Designing a minibinder against a RES domain-containing protein

The starting design was an 84-residue minibinder that lay against its target, a RES domain-containing protein from Verrucomicrobiota, using its first two helices and the loop between them. All structures and outcomes described here were computed rather than measured, so they are plausible predictions that remain untested.

Target sequence, possibly a single domain of the protein: MASAWRIVRAARVSTAFTGEGSRLYGGRWNSRGTPVVYVSEHESLAALEIFVHTMPLSPTERYFSFRVDWDDKLTEYFPIKSLPPDWNAEPPTNGSMRVGDDWVRTGRSAVLALPSLLSRSELNFLLNPTHPDFKKIKIASPVEYRFDPRMLGP

Starting binder sequence: SKEELEKRIEMLLFRMPGLRVFFEKDKNVASSEAVVRLAKKYYDKLKAAVKELKNPRYEEQAKVAGKIYREMEKELRERKRAAS

Co-folded model of the target and the binder:
Amino acid sequence: MASAWRIVRAARVSTAFTGEGSRLYGGRWNSRGTPVVYVSEHESLAALEIFVHTMPLSPTERYFSFRVDWDDKLTEYFPIKSLPPDWNAEPPTNGSMRVGDDWVRTGRSAVLALPSLLSRSELNFLLNPTHPDFKKIKIASPVEYRFDPRMLGP
Amino acid sequence: SKEELEKRIEMLLFRMPGLRVFFEKDKNVASSEAVVRLAKKYYDKLKAAVKELKNPRYEEQAKVAGKIYREMEKELRERKRAAS
């Protein structure tokens, strides 16, 4: 059994697992037009990703955390040796984006495990919302996530 | 521009205490390593930006950020020892 977390702003709760955000804007592992859902191996990693990409965190913004569970047989572990050499570049490159694009296009698995740029010993996962096995992923009801007030802007 | 450099410095100065909060709340080694690695990266970028801008106020604030990073690095070594 594998577990992961996704934290979203309150306004995005209803679309948290559709891949709409990634389809519209792209991400490290997908180009615009490819719907994927990003989840992190630990809730703390998910929170850290928001913290680094949202500056400053607003005291009035509300966040919600989803726990996600699935049978690990659904997971494809992307081989480290197959990673494009610049996968960790900022901004992301077409090389890493093609990893997720090709994975979705071929439909070869419902879950893809990839390295985290932020945490070398943790994983991020992509979920493919268009894969037939996506329905086997258990998505818990969201719980409000509160950043420590010391992490918020004025 | 100078304005962009100042915005970057302020962002990095804000991130350092926030990383300390993460470090205090989640003590497992993997998370601790991730936070300290980020803190080092941000401190290195902060030092470079502050040197380029040459503003004494930011230089003092960068010293405080350096202390935060060094304290977390020291504690990480203790966490690794305790986990082994």

The binder's first helix covered a largely hydrophobic patch, with M11, F14, L19, V21 and F22 spread over the target's A47, L48, F51, M55, P56 and M151. From the same helix, R15 hydrogen-bonded to the backbone of target V52, and E24 formed a salt bridge with target R150. Binder D26 in the loop and S31 in the second helix both hydrogen-bonded to target S44. Further along, binder A34, R37 and L38 met the target loop running from L117 to R120.

Trial 1 changed V to E at position 21 and A to E at position 34, and the variant was predicted to bind far worse than the starting design, which remained the baseline (the best design so far). Binder V21 had rested against target D148, R150 and M151, and binder A34 against target S119. The variant could not be placed reliably, so its contacts are unknown. Long, charged side chains may have fitted poorly where small nonpolar ones had sat, but neither substitution can be blamed alone.

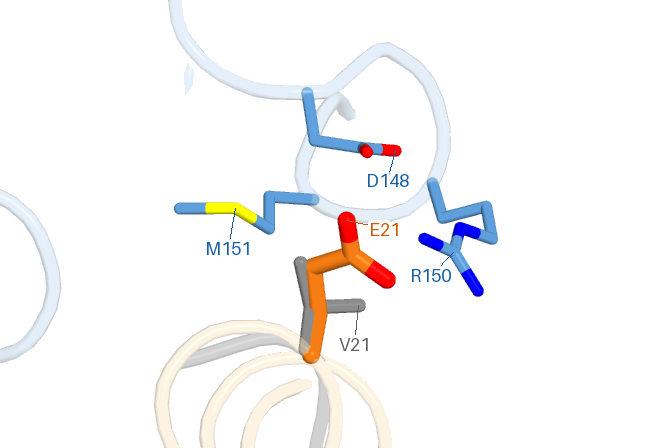
V to E at position 21, overlaid on the baseline pose, with the old side chain in gray, the new one in orange and target D148, R150 and M151 in blue. Here and below, any dashes link polar atoms that lie close in one sampled model; the discussion ignores those that don't recur across predictions.

Trial 2, L to H at position 19 with L to A at position 38, was also predicted to bind far worse. Binder L19 in the first helix had touched target F51, while L38 in the second had spanned target L48 and L118. No dependable pose emerged. Histidine is more polar than leucine and alanine much shorter, so the pair probably gave up hydrophobic contact on both helices.

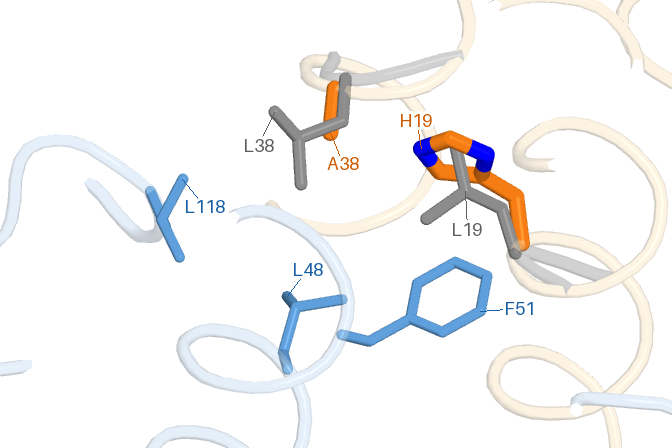
L to H at position 19 and L to A at position 38, overlaid on the baseline pose beside target L48, F51 and L118.

In trial 3, A to L at position 30 gave a design predicted to bind far worse. The alanine, near the start of the second helix, had only grazed target S119, S121 and E122. The variant's placement was uncertain, but a reasonable inference is that this polar corner had little room for a bulky hydrophobic group.

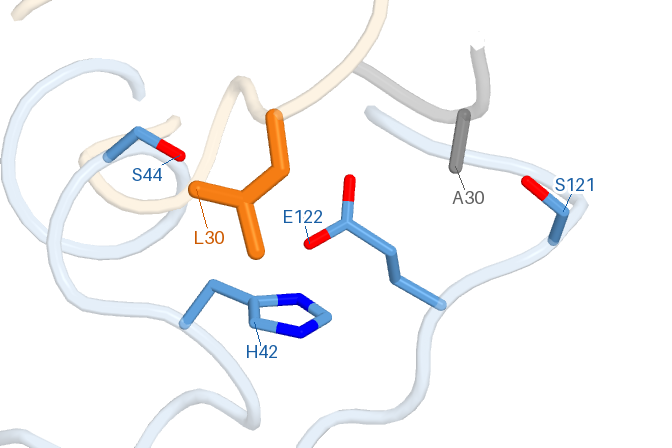
A to L at position 30, superimposed on the baseline pose near target H42, S44, S121 and E122.

Trial 4 changed F to L at position 22 and was predicted to bind worse. The binder's ring had nestled among target A47, L48, F51 and M151, and without it the model found no trustworthy arrangement. Leucine is hydrophobic too, but smaller and not flat, and it may have filled this broad site less completely.

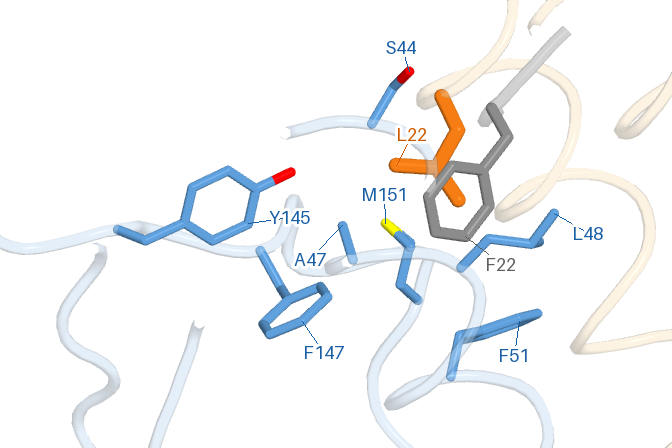
F to L at position 22, among target residues including A47, L48, F51 and M151.

Trial 5 combined F to M at position 22 with A to S at position 30, and predicted binding was again worse. The new contacts could not be established. Flexible methionine may have been a poor replacement for a rigid ring against target L48 and F51, although the serine, at a position bordering target S121 and E122, could also have contributed.

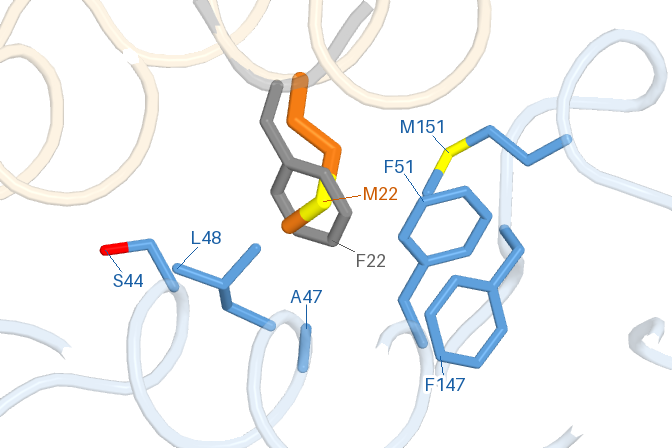
F to M at position 22, with target A47, L48, F51, F147 and M151.

With M to R at position 11, the design in trial 6 was predicted to bind worse. Binder M11 had leaned against target M55, a nonpolar contact between sulfur-containing side chains. Arginine may have brought an unwelcome charge to that spot, though the pose was too uncertain to show it. The starting design was still the baseline.

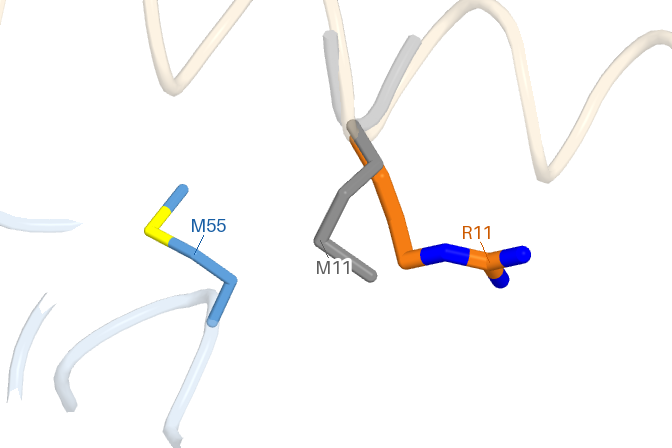
M to R at position 11, beside target M55.

Trial 7 changed F to Y at position 14, and the result was predicted to bind far better. The phenylalanine had touched target M55, P56, M151, L152 and G153. Tyrosine stayed against P56 and G153, reached target F51, and hydrogen-bonded to the backbones of target L57 and M151. Its hydroxyl probably explains the gain, since it could engage backbone polar groups while the ring still covered nonpolar surface. Nearby, binder M11 picked up target P56, and binder R15 traded its contact with target M55 for a hydrogen bond to the backbone of target T54. This design became the baseline.

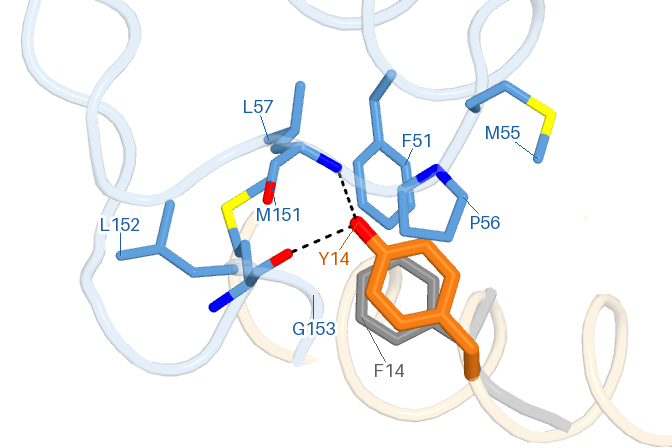
F to Y at position 14, with target F51, M55, P56, L57, M151 and G153.

Trial 8 paired Y to V at position 14 with A to N at position 30 and was predicted to bind far worse. Valine made no lasting contact with the target, so both the ring's packing and its hydrogen bonds disappeared, and the recent gains at binder M11 and R15 went too. The asparagine lay against target S121, whereas the baseline's alanine had touched target E122. Losing the tyrosine was probably the larger cost, but the trial did not separate the two substitutions.

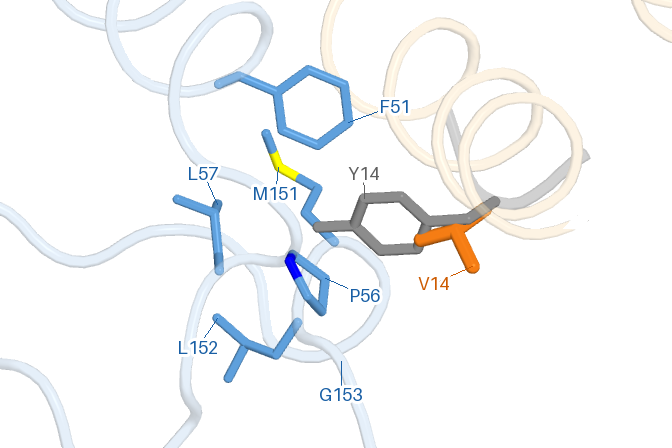
Y to V at position 14, shown with target F51, P56, L57 and M151.

Trial 9 introduced R to K at position 15 and S to T at position 31, a combination predicted to bind better. Lysine kept the hydrogen bond to the backbone of target V52 and touched target M55, giving up arginine's packing against target F51 and V52 and its bond to T54. In the baseline, binder S31 had only brushed target S44 and E122; threonine hydrogen-bonded to both and sat against S44. Binder V35 also gained contact with target L48, and binder F22 exchanged target F51 for S44. Threonine adds a methyl group while keeping the hydroxyl, which may have seated the second helix more snugly, although this trial alone could not assign the credit. Both substitutions were carried forward with Y14.

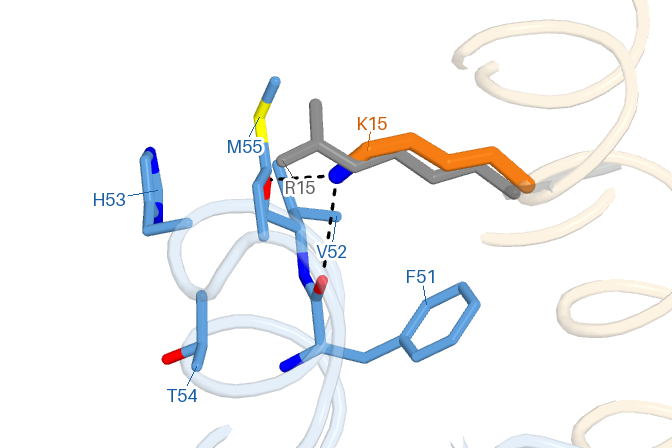
R to K at position 15, alongside target F51, V52, H53, T54 and M55.

In trial 10, K to I at position 15 and G to M at position 18 together were predicted to bind far worse. Isoleucine still touched target M55, but its side chain could not hydrogen-bond to target V52. Methionine reached target F51, R150 and M151, where glycine had made almost no contact. Meanwhile binder Y14 lost its bond to target L57, and binder M11 and L19 left target M55 and F51, respectively. The added bulk may have displaced more useful interactions, or the missing lysine may have been responsible.

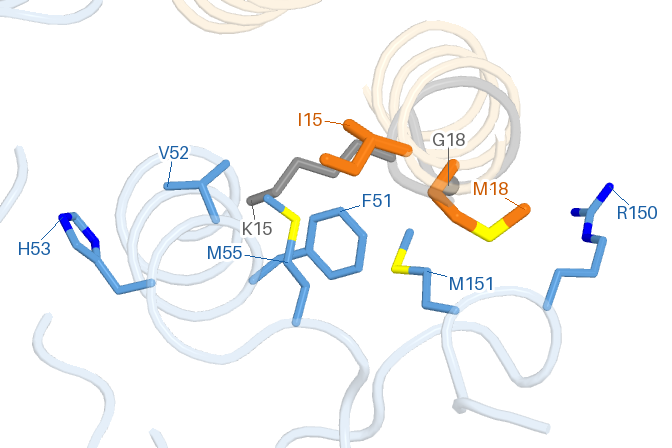
K to I at position 15 and G to M at position 18, with target F51, V52, M55, R150 and M151.

Trial 11 changed Y to F at position 14 and G to Q at position 18, and the variant was predicted to bind about as well as the baseline. Phenylalanine retained only the contact with target P56. Glutamine, however, lay against target F51 and M151 and hydrogen-bonded to the M151 backbone, as the tyrosine had done. It may thus have compensated for the missing hydroxyl from one helical turn away. Binder K15 and T31 lost their respective bonds to target V52 and S44, and the pair was not kept.

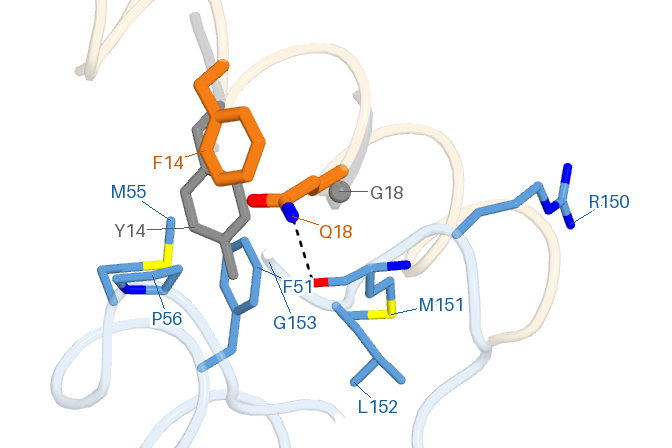
Y to F at position 14 and G to Q at position 18, near target F51, P56, R150 and M151.

Trial 12, L to Y at position 19, was predicted to bind far worse. Leucine had touched only target F51, whereas tyrosine also reached target L48 and V52. Alongside these gains, binder Y14 lost contact with target F51 and binder K15 lost its hydrogen bond to target V52. The larger ring probably crowded its neighbours, which illustrates how a residue can touch more of the target while weakening the modelled interface as a whole.

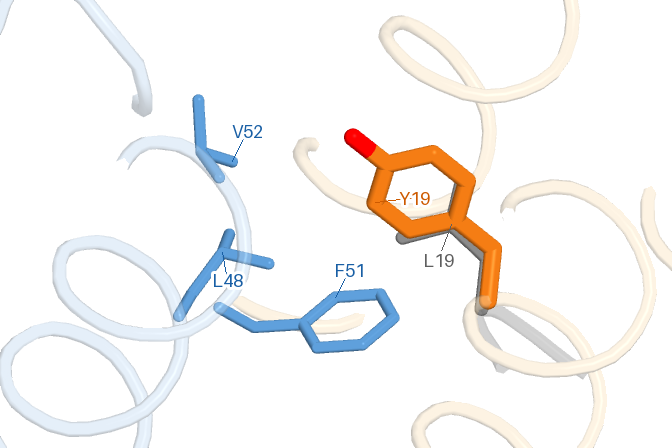
L to Y at position 19, with target L48, F51 and V52.

After A to N at position 34 in trial 13, predicted binding was far worse. Asparagine kept alanine's contact with target S119, added target L118, and hydrogen-bonded to target S119 and E122. Those local contacts do not explain the result. Elsewhere, binder F22 and T31 stopped packing against target S44 and binder A30 left target E122, although F22 regained target F51. The larger side chain may have shifted the second helix from its seat.

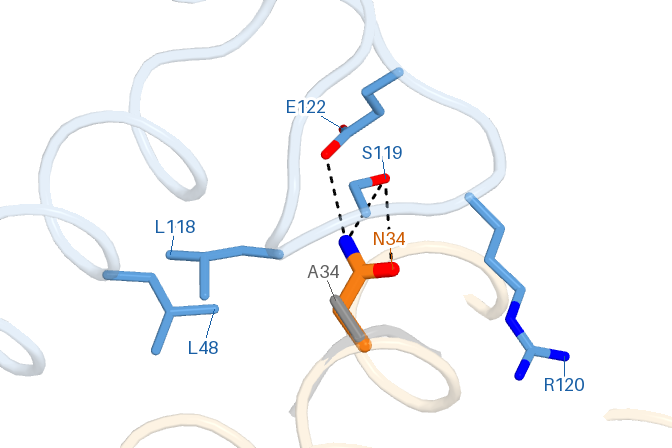
A to N at position 34, with target L48, L118, S119, R120 and E122.

Trial 14 combined L to Y at position 19 with A to N at position 30, and this too was predicted to bind far worse. The tyrosine again spread across target L48, F51 and V52, and binder Y14 again lost F51. Asparagine hydrogen-bonded to target S121 in place of alanine's contact with target E122, and the backbone of binder T31 lost its bond to E122. Because the tyrosine alone had fared so poorly, the asparagine's own effect was unclear, beyond its failure to rescue the design.

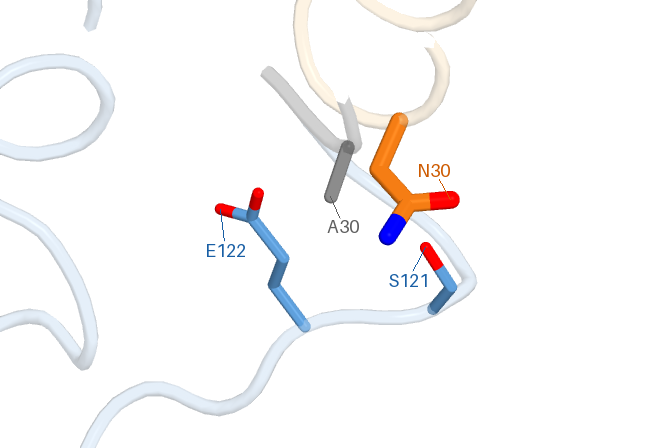
A to N at position 30, next to target S121 and E122.

Trial 15 changed T to S at position 31, restoring the starting residue, and was predicted to bind worse. Serine only skimmed target E122 and made none of threonine's hydrogen bonds. Binder F22 lost target S44 and binder V35 lost target L48, although some earlier first-helix contacts returned. With K15 still present, this isolated the value of threonine. Both residues carry a hydroxyl, so the methyl branch probably helped by adding packing and holding that hydroxyl in place.

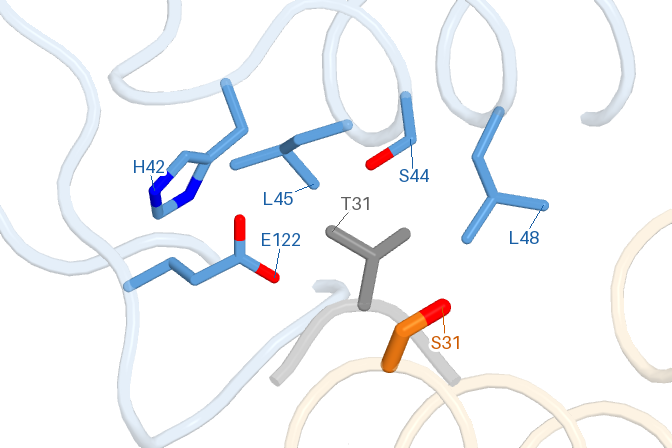
T to S at position 31, among target H42, S44, L45, L48 and E122.

In trial 16, P to N at position 17 produced a design predicted to bind better. Proline had made no persistent contact with the target, while asparagine hydrogen-bonded to the backbone of target R150. Binder Y14 gained packing against target M151 and binder N28 against target S44. These gains apparently outweighed the loss of the bond between binder T31 and target S44, and the approach of binder R20 to the like-charged target R150. Removing a proline, which lacks a backbone amide hydrogen, may also have relaxed the first helix. The substitution was kept.

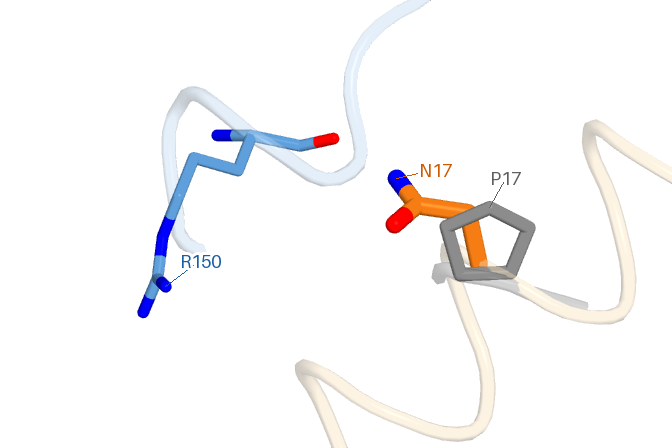
P to N at position 17, beside target R150.

The design from trial 16 was the best overall, with a confidently modelled interface, and was predicted to bind far better than the start. It carried F to Y at position 14, R to K at position 15, P to N at position 17 and S to T at position 31.

Final binder sequence: SKEELEKRIEMLLYKMNGLRVFFEKDKNVATSEAVVRLAKKYYDKLKAAVKELKNPRYEEQAKVAGKIYREMEKELRERKRAAS

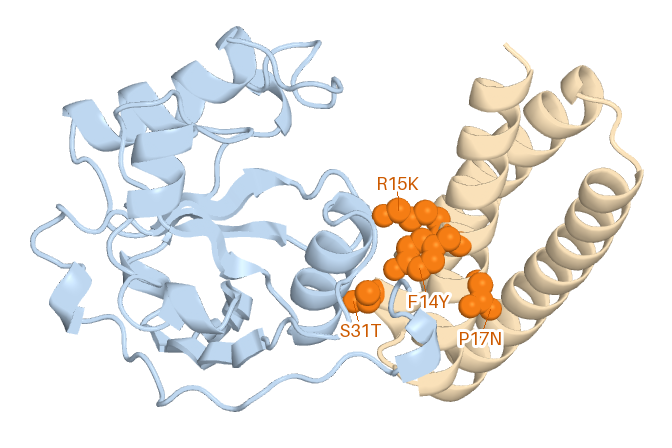
The whole final complex, with the target in pale blue, the binder in pale orange and the side chains that differ from the start as orange spheres.

Overall, the predictions favored a binder that covered the target's hydrophobic L48, F51, M55 and M151 while hydrogen-bonding to the backbone around them. On the first helix, that meant tyrosine at position 14 for its ring and hydroxyl, asparagine at 17, methionine at 11, a moderately sized leucine at 19 and an aromatic phenylalanine at 22. Lysine or arginine at position 15 supplied a long donor for the backbone of target V52. On the second helix, the predictions favored threonine at position 31, facing target S44 and E122, and small alanines at 30 and 34. Binder V21 and L38 also appeared worth keeping nonpolar, though each was changed only in a pair, and binder R37 bonded to the backbone of target L117 and L118 but was never varied.

The predictions disfavored larger side chains at binder positions 30 and 34, arginine at 11, tyrosine at 19, loss of the ring at 22, and removal of the Y14 hydroxyl without another donor nearby. Extra contacts were no guarantee of better predicted binding, particularly when they came at the expense of those made by binder Y14.